The target is a thioredoxin domain-containing protein from Pentapetalae.

Target sequence: MEANLFNFVFAERSSPSTTTSSPQVLTFHSTAKWNAHFGALKETDKLMVIDFTATWCAPCKFMDPVIQDFAANYKDVEFIKIDVDELMEVSQAFQVQALPTFILIKKGKVVDRVVGVRKEELQRMIEKHTK

Starting minibinder sequence: GKLVIEVPMFPVFWDKDPEVRRFFQEKMRKVFAGYRIDENGNPVVEISFEDVDELERELRAFPGAENYESLRSFKRVVEELRRALEEARRRQ

In silico complex, binder last:
Amino acid sequence: MEANLFNFVFAERSSPSTTTSSPQVLTFHSTAKWNAHFGALKETDKLMVIDFTATWCAPCKFMDPVIQDFAANYKDVEFIKIDVDELMEVSQAFQVQALPTFILIKKGKVVDRVVGVRKEELQRMIEKHTK
Amino acid sequence: GKLVIEVPMFPVFWDKDPEVRRFFQEKMRKVFAGYRIDENGNPVVEISFEDVDELERELRAFPGAENYESLRSFKRVVEELRRALEEARRRQ
Repeated sequence: MEANLFNFVFAERSSPSTTTSSPQVLTFHSTAKWNAHFGALKETDKLMVIDFTATWCAPCKFMDPVIQDFAANYKDVEFIKIDVDELMEVSQAFQVQALPTFILIKKGKVVDRVVGVRKEELQRMIEKHTK
Repeated sequence: GKLVIEVPMFPVFWDKDPEVRRFFQEKMRKVFAGYRIDENGNPVVEISFEDVDELERELRAFPGAENYESLRSFKRVVEELRRALEEARRRQ
């Protein structure tokens, strides 16, 4: 039951090349490109922070400027935005049950999560995992 | 009238049936239509008992709603929303 994220990662063992349109916050619109990027990043020590969002989620939009500010201040952290309606299987693999949800990942493993509009808690978790 | 409820997060409901997903998206947009940040910086929603009554009515009207686990879960969340409105009314 818990194998679908890992199955996707293994099935996408191809060139790790990724092109982004924003140097601060990355977005993904296909599972294949997400799997390639995730697979490449697990080979590094870089913290990944995934912002799970949706177009109908007004609280999520409140956090958008907060995440932009964090991306500008924490340049060693990869910030990613994923729409749960567009990439449902990714959101399910991370067991996202409420929005907004922020998932912190190092070396392919979830190290923390923050649920809801909680700027100060998210900042503390980012700093905890960038030492 | 409308009451103010803190909503720092809202549950995600998923279903394989696209009609069920469309239903959830429409209802969530209606709930968050009254979303704002209050004077203390808290995320809140302005919503009324009439809004909750309409949600309950639309859920009952969805064909075969009781056969979808996702819609049964949504019903429980709407019940929690009503309880939050009752609590908010008592504070006024």

All structures and binding outcomes described here are computed predictions, and none has been measured in an experiment.

## Step 1: Positions 14 and 25

Q: What happens when the starting binder has arginine in place of both Trp14 and Gln25?

A: The pair is predicted to diminish binding. In the binder's loop, Trp14 rests against the target's Met88 and Gln92. Arg14 keeps Gln92 and hydrogen-bonds to the backbone of target Val96, but leaves Met88. In the binder's first helix, position 25 still touches target Trp56, now joined by Phe24. Binder Pro8 loses its backbone hydrogen bond to target Val117. Either substitution could be responsible, and the start remains the running best.

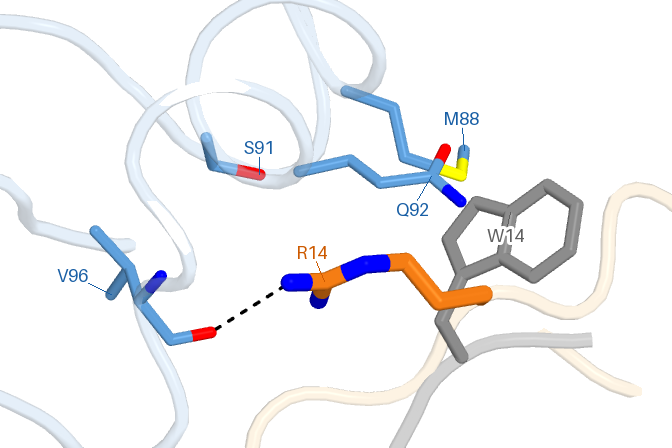
Arginine (orange) in place of Trp14 (gray), with target Met88, Ser91, Gln92 and Val96 in blue. Dashes in these pictures mark polar contacts in a single prediction; the text counts only contacts that most of the models share.

## Step 2: Position 9

Q: How does the binder fare with asparagine in place of Met9?

A: Predicted binding is essentially unchanged. Both side chains lie against the target's Ala98 and Val115, which suggests that this loop position does not need methionine's long, nonpolar chain. The running best keeps Met9.

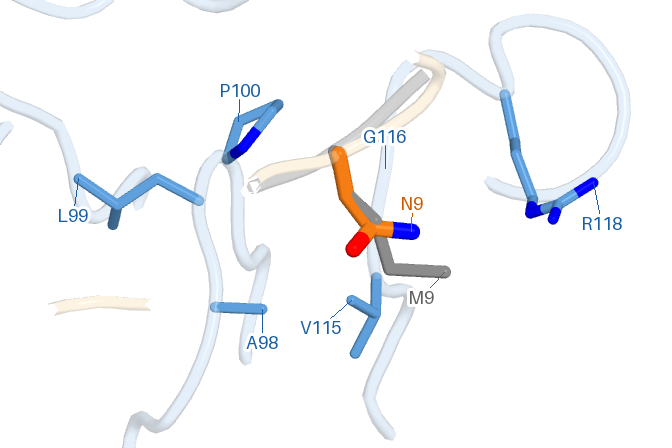
Asparagine in place of Met9, near target Ala98, Leu99 and Val115.

## Step 3: Positions 14 and 29

Q: What follows from serine in place of Trp14 and tryptophan in place of Arg29?

A: The variant scores below the running best. Binder Trp14 ordinarily covers target Met88 and Gln92, while Arg29, in the first helix, leans on target Trp56. The variant cannot be placed reliably on the target, so there are no new contacts to explain the result or separate the substitutions.

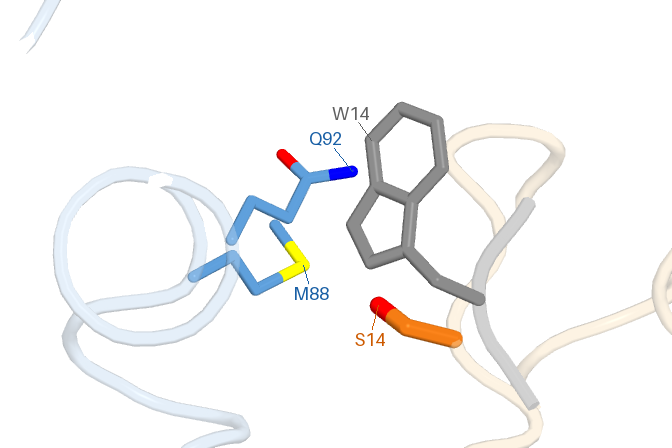
Serine in place of Trp14, overlaid on the earlier design's pose beside target Met88 and Gln92.

## Step 4: Position 14

Q: What does arginine in place of Trp14 do by itself?

A: The modelled interaction gets weaker. As in step 1, Arg14 gives up target Met88 and bonds to the Val96 backbone, and binder Pro8 loses its bond to target Val117. New contacts from binder Phe10, Val12 and Phe24 to target Pro59, Val96 and Trp56, respectively, do not compensate. A long, charged side chain may be a poor match beside the nonpolar Met88, and this substitution alone could account for step 1.

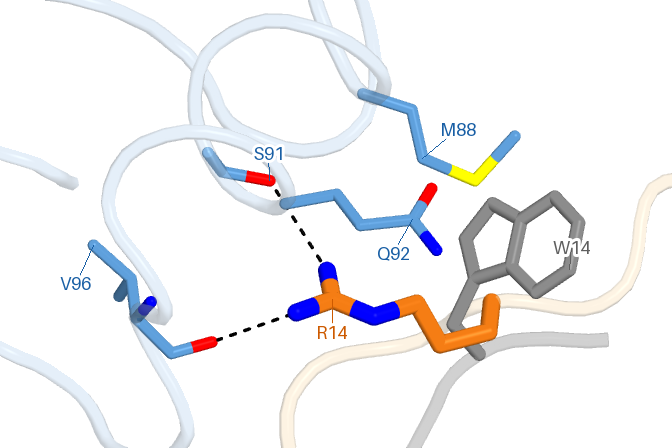
Arginine in place of Trp14, among target Met88, Ser91, Gln92 and Val96.

## Step 5: Positions 12 and 28

Q: How does the complex respond to serine in place of Val12 and valine in place of Met28?

A: These substitutions are predicted to destabilize it. Binder Val12 nestles against target Gln97, Ala98 and Leu99 and shares a backbone hydrogen bond with Gln97, whereas Ser12 only grazes the surface. In the first helix, Val28 falls short of target Trp56, which Met28 reaches. The binder shifts, and its Phe32 loses target Trp56, Cys57 and Ala58. Reduced nonpolar contact is a likely cause, though neither substitution is tested alone.

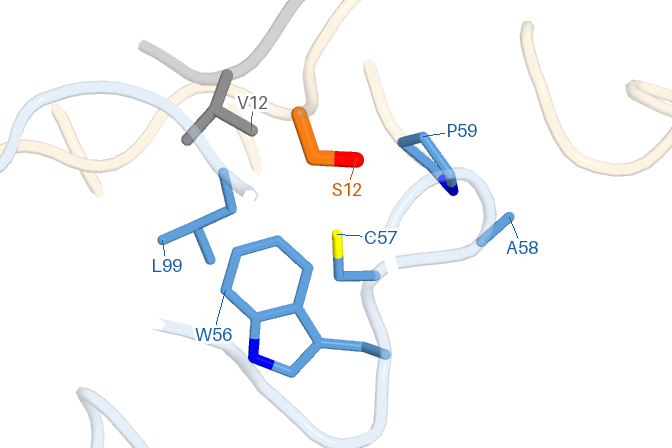
Serine in place of Val12, with the old binder overlaid on the new pose near target Trp56 and Leu99.

## Step 6: Position 32

Q: What is the effect of isoleucine in place of Phe32, in the binder's first helix?

A: The variant is predicted to bind more weakly. Phe32 spans the target's Trp56, Cys57, Ala58 and Pro59, and Ile32 keeps all but Pro59. Binder Phe10 picks up that proline, but binder Arg29 leaves Trp56. Isoleucine branches close to the backbone, which may suit both the helix and this surface less well.

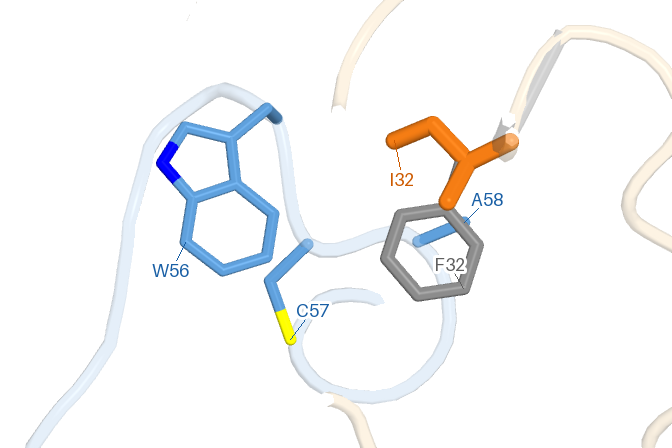
Isoleucine in place of Phe32, with the old binder overlaid on the new pose by target Trp56, Cys57 and Ala58.

## Step 7: Position 11

Q: What comes of tyrosine in place of Pro11, in the binder's loop?

A: It is predicted to diminish binding. Pro11 only brushes target Trp56, Gln97 and Ala98, and the variant has no dependable bound arrangement, so contacts do not explain the loss. Proline's ring restricts the backbone and may help hold the loop in shape.

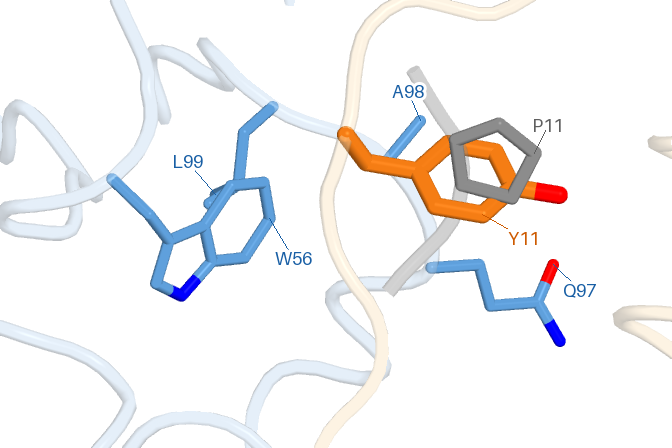
Tyrosine in place of Pro11, overlaid on the earlier design's pose near target Trp56, Gln97 and Ala98.

## Step 8: Positions 9 and 45

Q: How does the binder do with proline in place of Met9 and isoleucine in place of Val45?

A: It scores level with the running best, and neither substitution is kept. Pro9 lets go of target Ala98 and Val115, while position 45, in the third strand, has no lasting target contact either way. The binder moves, losing backbone bonds from Pro8 to target Val117 and from Phe10 to target Leu99, as its Phe24 meets target Trp56. The contacts do not make clear why these losses cost so little.

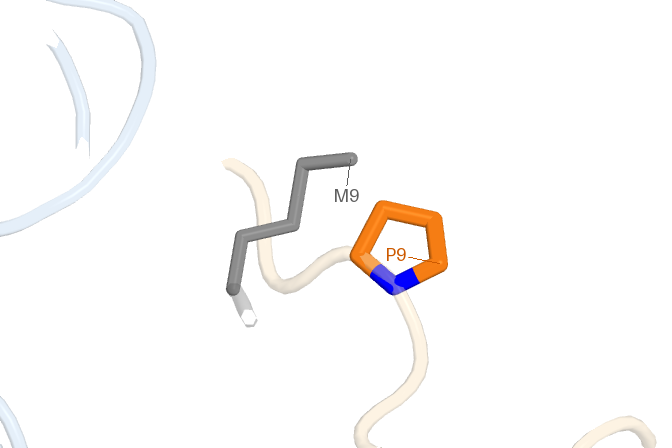
Proline in place of Met9, with the old binder overlaid on the new pose and no target residue near enough to draw.

## Step 9: Positions 32 and 35

Q: What happens with methionine in place of Phe32 and leucine in place of Tyr35?

A: The modelled interaction gets weaker. Binder Phe32 and Tyr35, the latter in the second strand, together cover the target from Trp56 to Pro59. Removing both rings may leave too little rigid surface against this stretch, but the variant's placement is too uncertain to confirm that or single out either substitution.

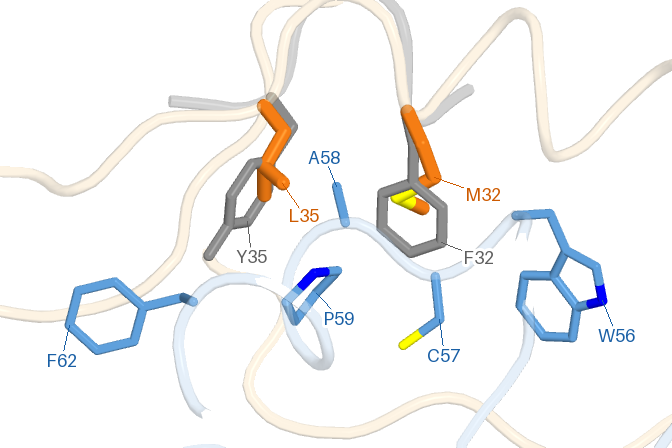
Methionine in place of Phe32 and leucine in place of Tyr35, overlaid on the earlier design's pose near target Trp56, Ala58, Pro59 and Phe62.

## Step 10: Position 10

Q: What does valine in place of Phe10 do in the binder's loop?

A: It is predicted to boost binding, and this variant becomes the running best. Phe10's steady contribution is a backbone hydrogen bond to target Leu99. Val10 keeps that bond and also presses against target Trp56 and Pro59, although binder Phe32 loses target Trp56 and Cys57. Compact valine probably fits this space better, and its preference for an extended backbone may support the pairing with Leu99.

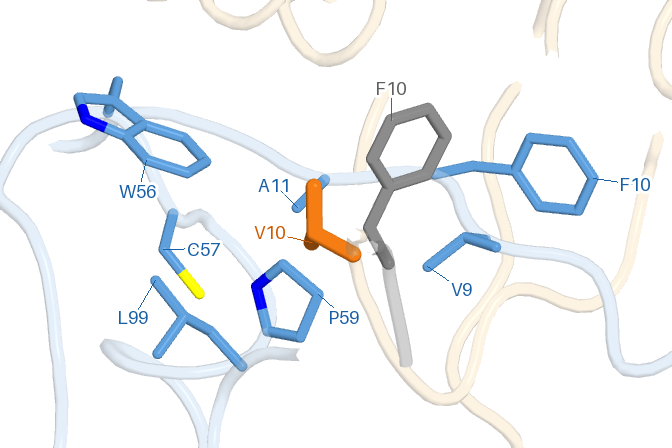
Valine in place of Phe10, with the old binder overlaid on the new pose beside target Trp56, Pro59 and Leu99.

## Step 11: Positions 21 and 80

Q: With Val10 carried forward, what results from valine in place of Arg21 and isoleucine in place of Glu80?

A: The pair is predicted to destabilize the complex. Arg21 reaches from the first helix to target Met88, which the shorter valine does not. Position 80, in the third helix, has no persistent target contact in either form. The binder shifts, its Arg29 gaining a hydrogen bond to target Thr55 and its Trp14 losing one to the backbone of target Val96. Lost reach at position 21 is a plausible cause, but an indirect effect of Ile80 remains possible.

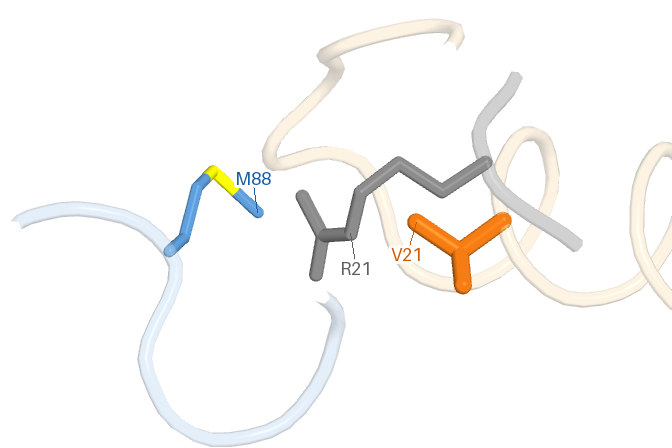
Valine in place of Arg21, shown with target Met88.

## Step 12: Position 32

Q: How does tyrosine in place of Phe32 compare?

A: The modelled interaction holds steady. In the running best, Phe32 merely skims target Ala58. Tyr32 settles against Cys57, Ala58 and Pro59, while binder Pro43 loses target Val117. The gain and loss may offset each other, and Phe32 stays.

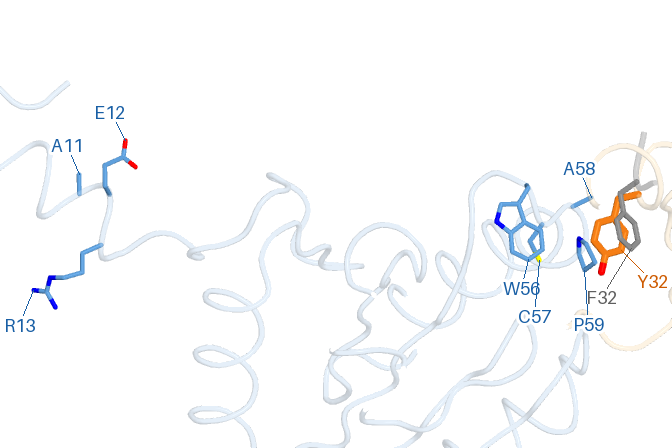
Tyrosine in place of Phe32, beside target Cys57, Ala58 and Pro59.

## Step 13: Positions 7 and 14

Q: What follows from methionine in place of Val7 and serine in place of Trp14?

A: The variant scores about the same and is not carried forward. Either residue at loop position 7 only grazes target Pro59. Trp14 now touches target Val84, Met88, Ser91 and Gln92 and bonds to the Val96 backbone, whereas Ser14 retains only Met88. Binder Val10 also loses Pro59, and binder Arg21 loses Met88. Gains may compensate, as binder Val12 meets Val96 and binder Phe32 regains target Trp56 and Cys57.

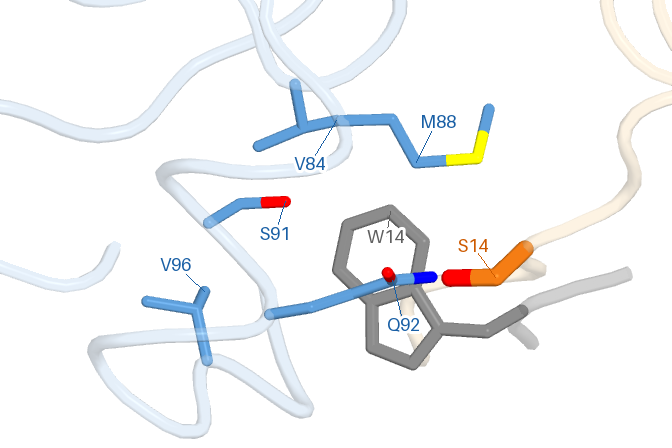
Serine in place of Trp14, among target Val84, Met88, Ser91, Gln92 and Val96.

## Step 14: Positions 8 and 35

Q: What is the effect of threonine in place of Pro8 and phenylalanine in place of Tyr35?

A: The variant is predicted to bind more tightly, and both substitutions enter the running best. Thr8 preserves the backbone bond to target Val117. Phe35, lacking tyrosine's hydroxyl, keeps target Ala58 and Pro59 but drops Phe62. The added contacts lie elsewhere: binder Arg29 bonds to target Thr55, and binder Phe32 returns to target Trp56 and Cys57, though binder Val10 leaves Pro59. The first helix may sit better, but neither substitution can be credited alone.

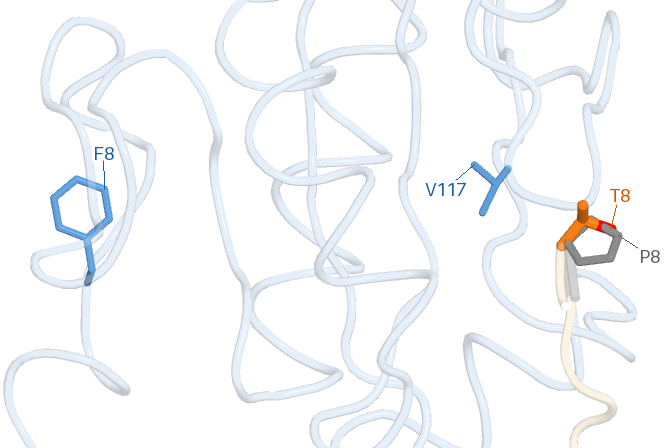
Threonine in place of Pro8, near target Phe8 and Val117.

## Step 15: Position 25

Q: How does the binder fare with lysine in place of Gln25?

A: Predicted binding stays about where it is. From the first helix, Gln25 lies against target Trp56 and hydrogen-bonds to target Asp85. Lysine keeps only the Trp56 contact, with no salt bridge to Asp85 despite its positive charge. The hydrogen bond therefore seems dispensable here. The running best retains Gln25.

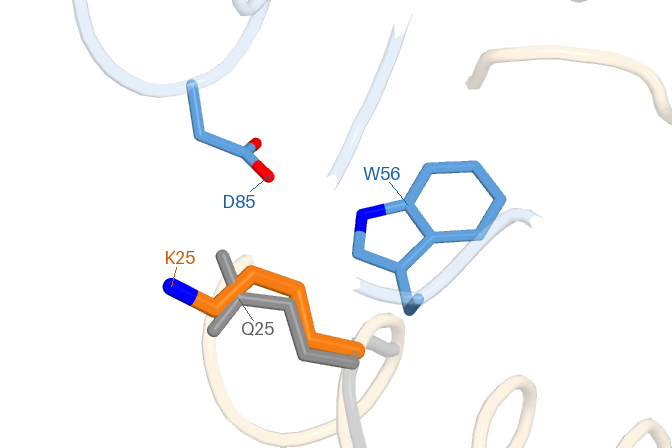
Lysine in place of Gln25, beside target Trp56 and Asp85.

## Step 16: Positions 14 and 32

Q: What comes of glutamine in place of Trp14 and leucine in place of Phe32?

A: The modelled interaction gets stronger, and both are carried forward. As the binder shifts, Gln14 trades tryptophan's broad contact and its bond to target Val96 for hydrogen bonds to target Ser91, Gln92 and the Val84 backbone, while still touching Met88. Leu32 holds target Trp56 and Pro59 but releases Cys57 and Ala58. A neutral amide may suit the partly polar patch, and leucine generally suits helices better than isoleucine does, but the contributions cannot be separated.

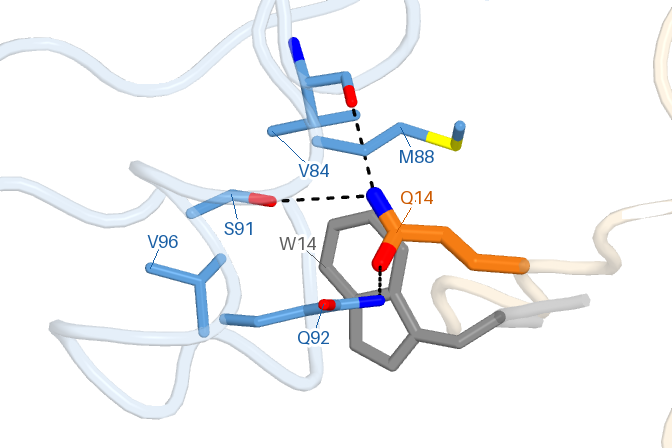
Glutamine in place of Trp14, among target Val84, Met88, Ser91 and Gln92.

## Step 17: Position 13

Q: What does proline in place of Phe13 do in the binder's loop?

A: It is predicted to stabilize the complex and joins the running best. Phe13 has no lasting target contact, whereas Pro13 rests on target Trp56. The binder moves, bringing its Val12 against target Val84 and Val96. Binder Gln14 gains a bond from its backbone to target Gln92, while giving up Val84, Met88 and Ser91. Proline rings sit well against aromatic faces, and this one may also steady the loop.

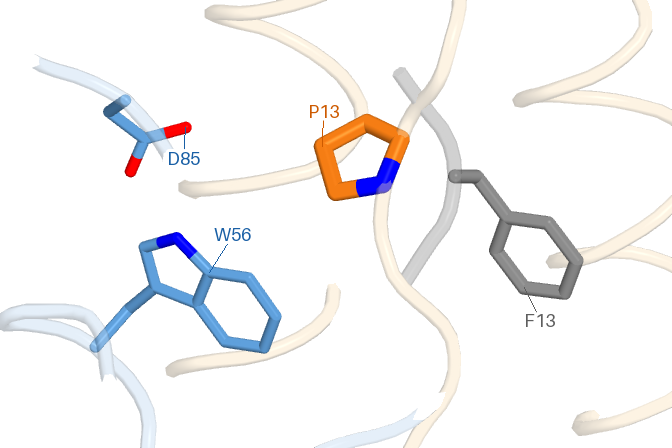
Proline in place of Phe13, with the old binder overlaid on the new pose near target Trp56 and Asp85.

## Step 18: Position 37

Q: What happens with tryptophan in place of Ile37, in the binder's second strand?

A: It scores on a par with the running best and is not kept. Ile37 touches target Phe62, and the larger ring also reaches Val117 and Lys119. However, the backbone of binder Gln14 loses its bond to target Gln92, and binder Arg21 leaves target Met88, which may cancel the benefit.

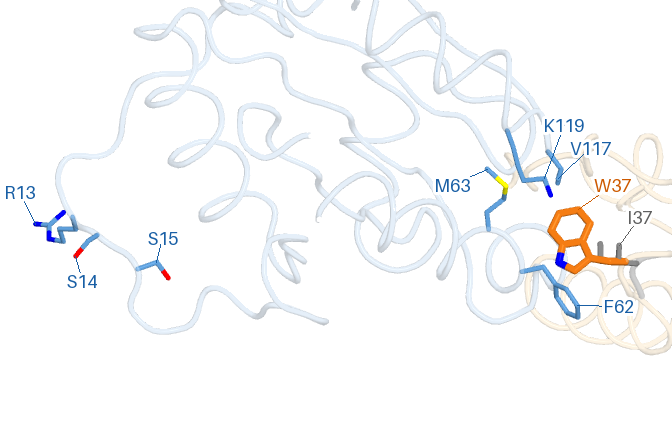
Tryptophan in place of Ile37, beside target Phe62, Val117 and Lys119.

## The resulting design

The overall best is the variant from step 17, which is predicted to bind far more tightly than the start. It differs by Thr8, Val10, Pro13, Gln14, Leu32 and Phe35.

Final sequence: GKLVIEVTMVPVPQDKDPEVRRFFQEKMRKVLAGFRIDENGNPVVEISFEDVDELERELRAFPGAENYESLRSFKRVVEELRRALEEARRRQ

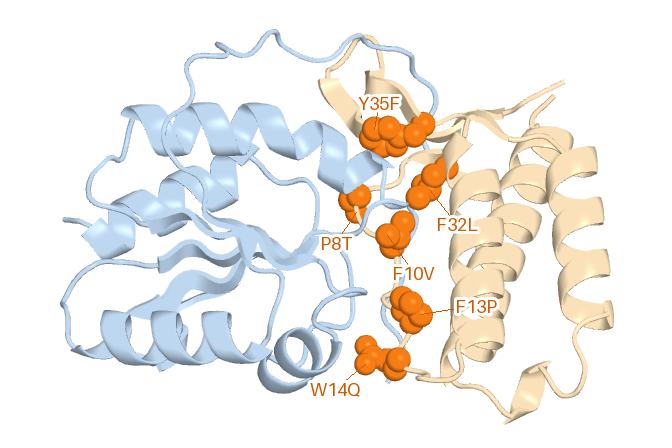
The final complex, with the target pale blue, the binder pale orange and the side chains that differ from the start as orange spheres.

The predictions favor a binder loop whose backbone at positions 8, 10 and 12 pairs with target Val117, Leu99 and Gln97, respectively. The best loop has compact valines at 10 and 12, prolines at 11 and 13, and a neutral glutamine at 14 that bonds to target Gln92 and the Val96 backbone. Position 9 is tolerant.

They also favor surrounding target Trp56 with nonpolar surface from binder Val10, Pro13, Phe24, Met28 and Leu32. Long polar side chains line the edge, with binder Arg21 forming a salt bridge to target Asp85, Gln25 bonding to the same aspartate, and Arg29 bonding to target Thr55. An aromatic ring at 35 covers target Ala58, Pro59 and Phe62, while extra bulk at 37 brings no predicted gain.

The predictions argue against arginine at 14, tyrosine at 11 and isoleucine at 32. Less certainly, because the substitutions come in pairs, they also disfavor shrinking positions 12 and 28 together, shortening 21, and removing the rings at both 32 and 35.